Interviewer: How does a small protein grip a surface where greasy side chains lie among lysines and arginines? That is the problem posed by this bacterial antitoxin, and the starting binder has 63 residues to work with.

Target: MVDVDLIKKKLVQLREYKKQINEFKNITLNQYTNDWKTQRTIERTLQIMVESCLDIANHIISDSSFRLPNNSADTFRILSENKILPNKLMNELIRMVQFRNFIVHNYERIDGSIVTNILKKKLIVFDKFSLQIIKYLKFK

Starting binder: QLEGLSPEERKAAIKEVKKEYLKLAKEITGKGENLSDEEKEEYQEELEKTAQEAAEEYVLGKQ

Designer: It lays two helices and their connecting loop across the site, which includes the target's hydrophobic L11, L131, I134 and F139. All structures and outcomes here are computed, not measured. Each mutant carries substitutions in the binder and is compared with the incumbent, the best design so far.

Interviewer: Is it correct that L47E with Y58I is predicted to outperform the starting design?

Designer: No, it falls far short, with no reliable pose. In the second helix, L47 ordinarily rests on target L131 and Y58 on target F139. Putting a charge against leucine or removing the aromatic ring could each be costly.

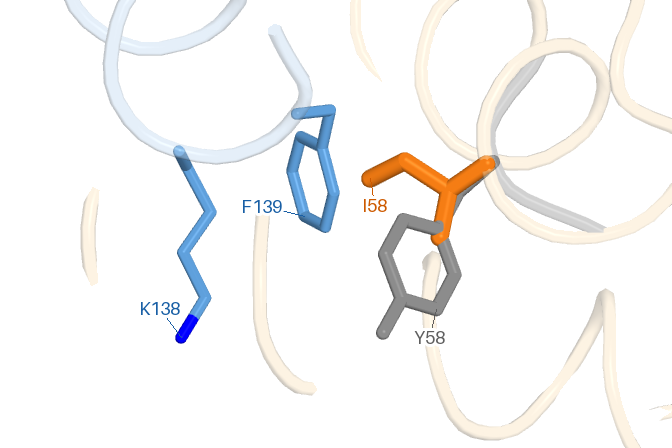
Y58I near target K138 and F139, overlaid on the earlier pose, with old side chains gray, new ones orange and target residues blue. In every panel, a dashed line is a polar contact in that particular model; only those that persist from model to model count as bonds in the text.

Interviewer: Is the L24W, I28A mutant a poorer binder?

Designer: No, it is predicted to be equivalent. In the first helix, tryptophan keeps leucine's contacts with target K8 and I134 and adds V4 and L137. Alanine only grazes target L11 and I134, where isoleucine packs. The gain may offset the loss.

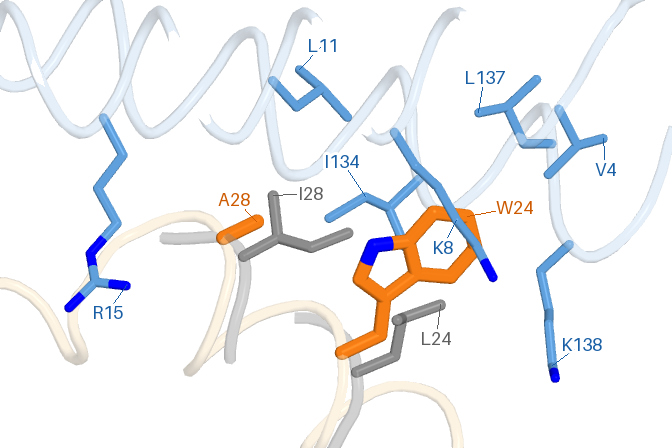
L24W and I28A with target V4, K8, L11, I134 and L137.

Interviewer: Which way would Y21M with G30S move binding?

Designer: Sharply downward, by prediction. Methionine still meets target I134 and K135 but lacks tyrosine's hydrogen bond to the target's L131 backbone. Serine, in the loop, finds no steady partner. The binder shifts, losing hydrogen bonds to target R15 and N22.

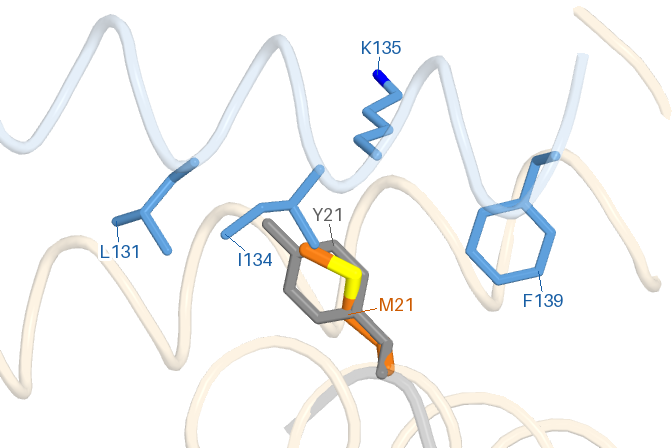
Y21M beside target L131, I134, K135 and F139.

Interviewer: Is the Y21I, T29N, S36Q mutant predicted to bind more strongly?

Designer: No, it appears comparable. I21 packs against target L131, K135 and F139, N29 trades target L131 for R15, and Q36 holds nothing steadily. The binder shifts and loses the same hydrogen bonds as the previous mutant, so those losses alone don't explain that drop. New packing around target K138 and F139 may compensate here.

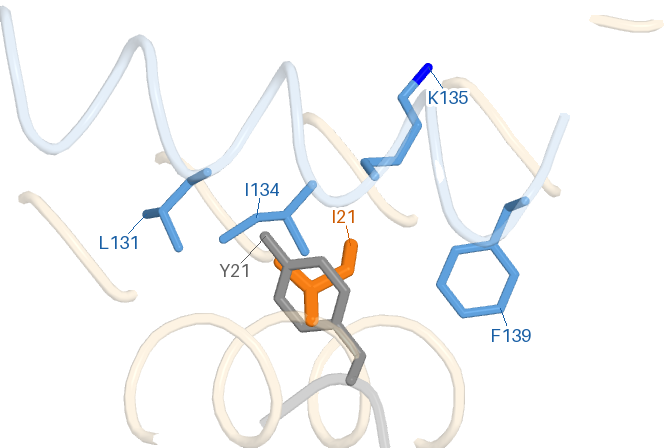
Y21I beside target L131, I134, K135 and F139.

Interviewer: Where does the E27Q, G30A, L47A mutant stand?

Designer: Far behind in the prediction, which settles on no dependable arrangement. E27 bonds to target R15 through a backbone hydrogen bond, but its charge may help too. Alanine could also strain the loop at 30 or leave target L131 less covered at 47.

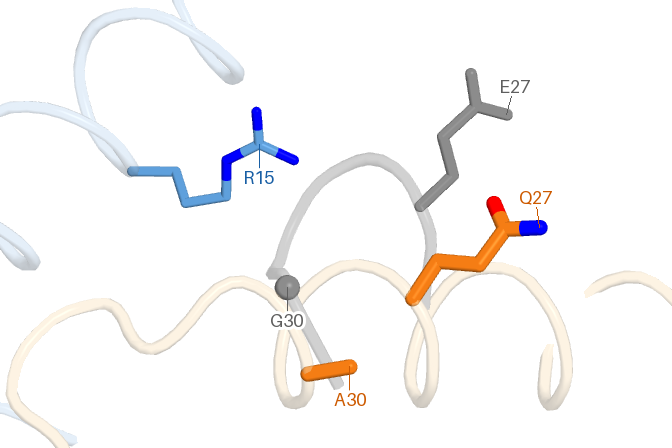
E27Q and G30A near target R15, overlaid on the earlier pose.

Interviewer: Would L24Y with I28Q leave binding unaffected?

Designer: No, predicted binding drops steeply. Tyrosine preserves the contacts with target K8 and I134, but glutamine abandons target L11 and I134, and the binder slides. I suspect the polar amide suits that greasy patch poorly.

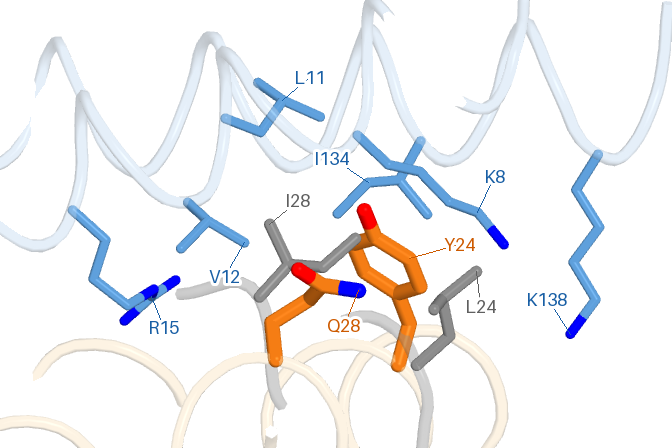
I28Q and L24Y with target K8, L11, V12 and I134.

Interviewer: Does the A25D, E39F, A54W mutant outperform the incumbent?

Designer: No, it is predicted to do far worse, and its placement is uncertain. Aspartate brings charge near target L131 and I134, phenylalanine forfeits E39's salt bridge to target K25, and tryptophan may crowd target K135 and F139. Their effects can't be separated.

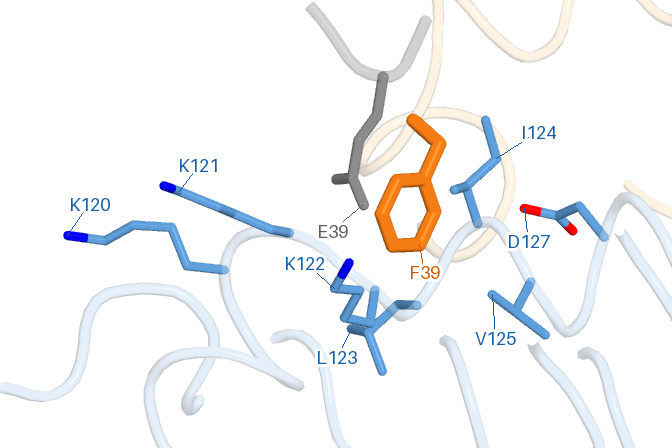
E39F near target K121 and I124, overlaid on the earlier pose.

Interviewer: Is the E33Y, L47M mutant a poorer binder?

Designer: Yes, poorer as modelled. Y33 keeps the loop's backbone hydrogen bond to target K18 and adds packing on K19 and N22, while M47 still touches target L131. The contacts don't explain the decline, though losing an acid near so many lysines might.

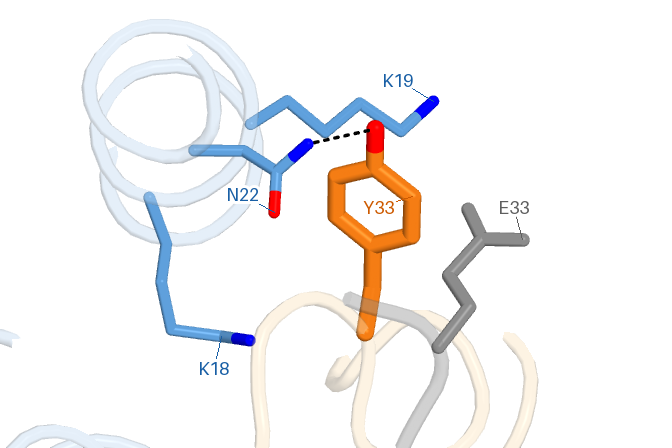
E33Y beside target K18, K19 and N22.

Interviewer: In what direction would T29V with N34D move binding?

Designer: Upward, in the prediction, so this becomes the incumbent. Valine replaces threonine's hydroxyl with a methyl and extends its packing from target L131 to D127 and S130. In the loop, aspartate exchanges asparagine's hydrogen bond to target N22 for a salt bridge with K18. Either or both could account for the gain.

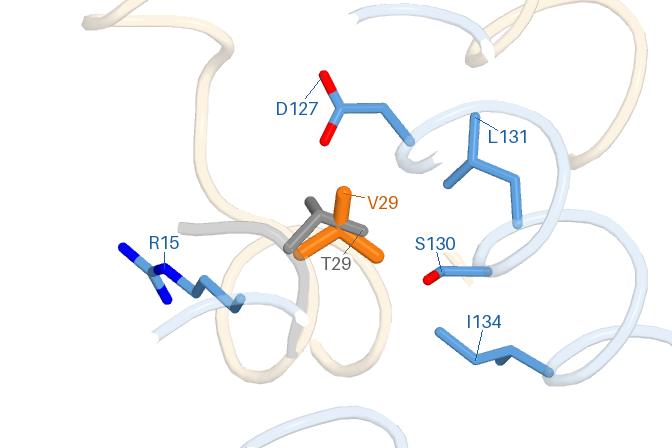
T29V beside target R15, D127, S130, L131 and I134.

Interviewer: Is adding E39L, Q44H and T50V predicted to strengthen binding?

Designer: Yes, it appears stronger, and all three carry forward into a new incumbent. L39 gives up the salt bridge to target K25 and lies against K121. V50 loses threonine's hydrogen bond to target Q132 but keeps packing on L131 and K135. Position 44 has no steady target contact before or after. Nonpolar surfaces may suit the leucine and the lysines' hydrocarbon stems better.

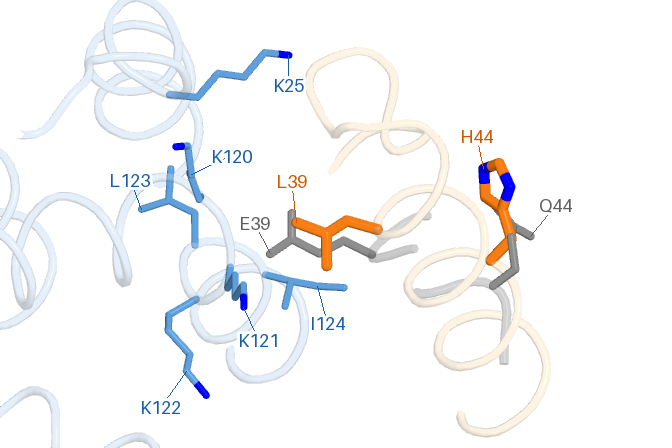
E39L and Q44H with target K25, K121 and I124.

Interviewer: Where does the A25E, G30T, Y58L mutant stand against that incumbent?

Designer: Far behind by prediction, without a trustworthy pose. It again puts an acid near target L131 and I134, replaces the loop's flexible glycine and removes the ring that meets target F139. Each echoes an earlier losing mutant, but none is tested alone.

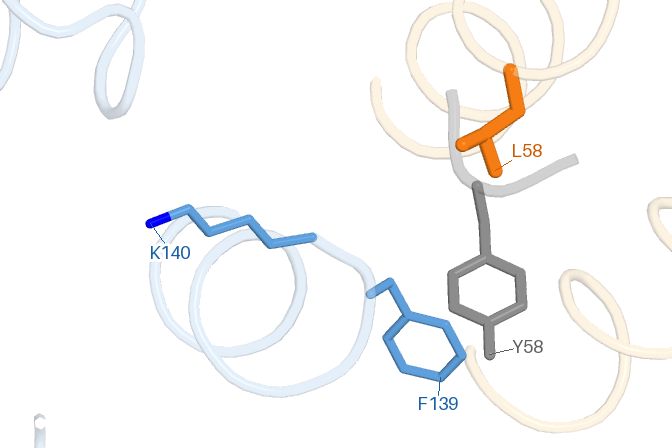
Y58L near target F139 and K140, overlaid on the earlier pose.

Interviewer: Would E20Y, Y21R and V29I leave binding unchanged?

Designer: No, computed binding falls a long way. Y20 only brushes target F139, where glutamate packs. R21 leaves tyrosine's seat on target L131, I134, K135 and F139, instead bonding to the I134 backbone and leaning on K138, where like charges may repel. I29 loses valine's contacts with target R15 and D127.

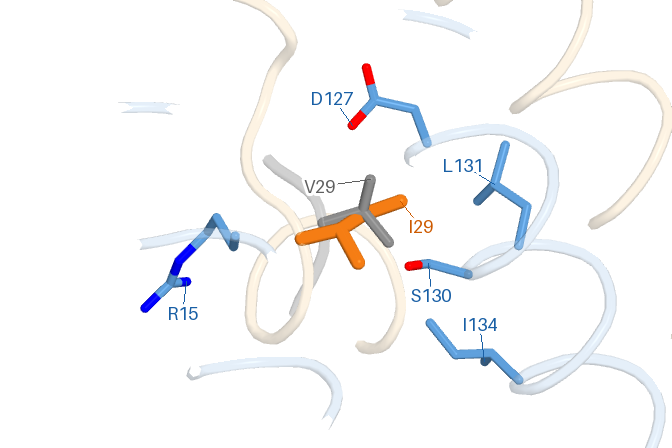
V29I beside target R15, D127, S130, L131 and I134.

Interviewer: Is it correct that the S36Q, A54I, Y58H mutant beats the incumbent?

Designer: No, it is predicted to underperform. Q36 gains packing on target K25 and a hydrogen bond to N26, and I54 keeps alanine's partners, target K135 and F139. However, H58 lets go of F139, as does binder V17. Uncovering that ring may outweigh the gains.

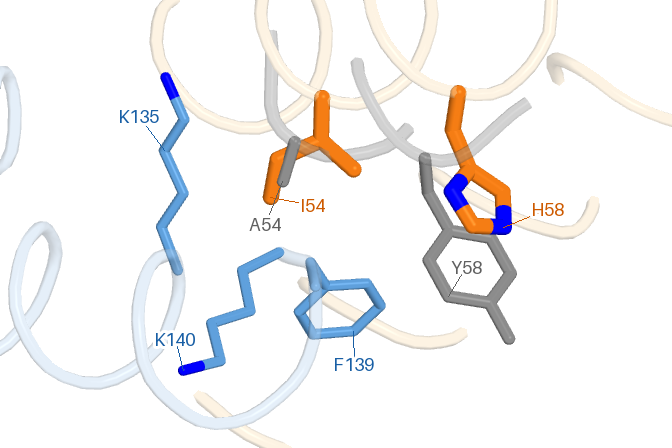
A54I and Y58H with target K135, F139 and K140.

Interviewer: Is the E33W, L35T, V50Q mutant a poorer binder?

Designer: Yes, much poorer in the model. Tryptophan loses the salt bridge that E33 makes with target R15 in the incumbent, and T35, like leucine, only skims the target. Q50 stays on target L131 and hydrogen bonds to Q132 and K135, yet those bonds don't rescue the mutant.

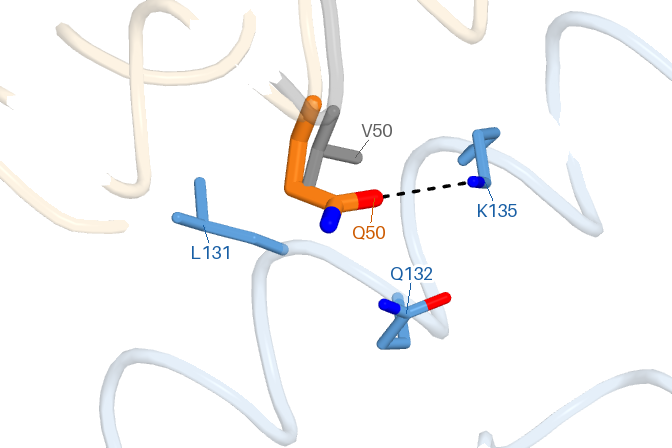
V50Q beside target L131, Q132 and K135.

Interviewer: Which way would I28A with V50A move binding?

Designer: Far downward, as predicted. A28 hardly reaches target L11 and I134, A50 hardly reaches target L131 and K135, and binder L24 slips off I134. I28A is tolerated alongside L24W, so the missing compensation, the added loss at 50, or both may matter.

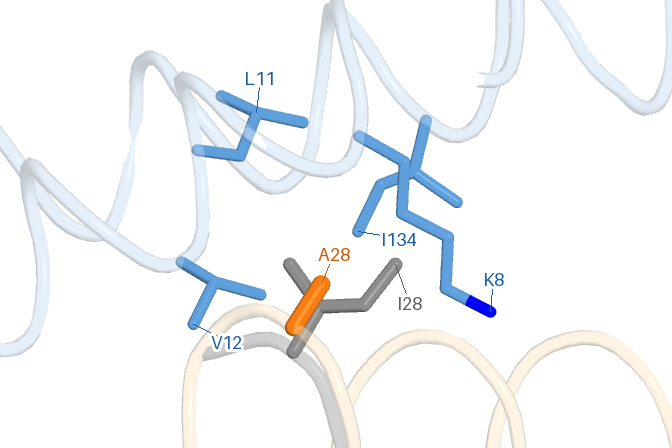
I28A beside target K8, L11, V12 and I134.

Interviewer: Is the I28D, E42Q mutant predicted to bind more strongly?

Designer: No, it appears far weaker, with no convincing pose. Aspartate replaces the isoleucine that packs against target K8, L11 and I134, and burying its charge there would probably be expensive. Glutamine also cannot make E42's salt bridge to target K128.

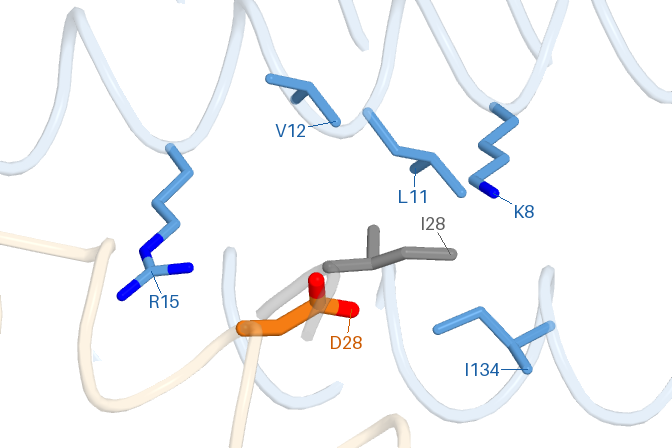
I28D near target K8, L11 and I134, overlaid on the earlier pose.

Interviewer: Which design comes out best overall?

Designer: The one carrying T29V, N34D, E39L, Q44H and T50V. It is predicted to bind far better than the start, with a confidently modelled interface.

Final binder: QLEGLSPEERKAAIKEVKKEYLKLAKEIVGKGEDLSDELKEEYHEELEKVAQEAAEEYVLGKQ

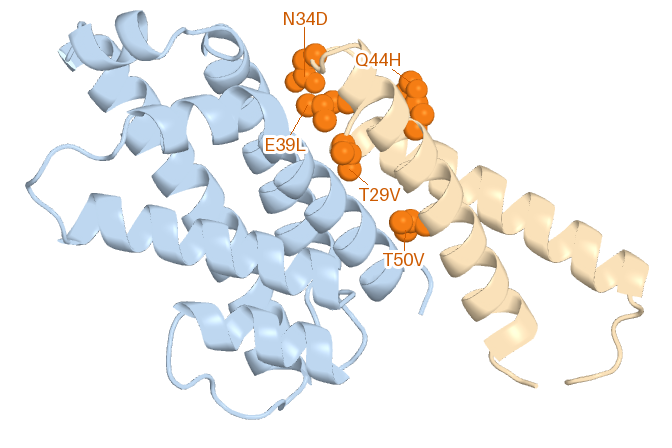
The final complex, target pale blue and binder pale orange, with side chains that differ from the start as orange spheres.

Interviewer: What does this target want from a binder?

Designer: The predictions favor a hydrophobic centre with acidic edges. Binder I28 covers target L11 and I134, while V29, Y43, L47 and V50 surround target L131. Y21 and Y58 bring aromatic rings to target F139, although isoleucine at 21 and tryptophan at 24 are each tolerated in combination. Around the rim, binder E33, D34, E42, E53 and E57 pair with target R15, K18, K128 and K135. Not every lysine needs an acid, since the best design has leucine at 39.

Because the substitutions come in groups, the cautions are inferences. The predictions argue against charge at binder positions 25, 28 and 47, against replacing G30 or Y58, and against shrinking hydrophobic side chains without filling the space nearby.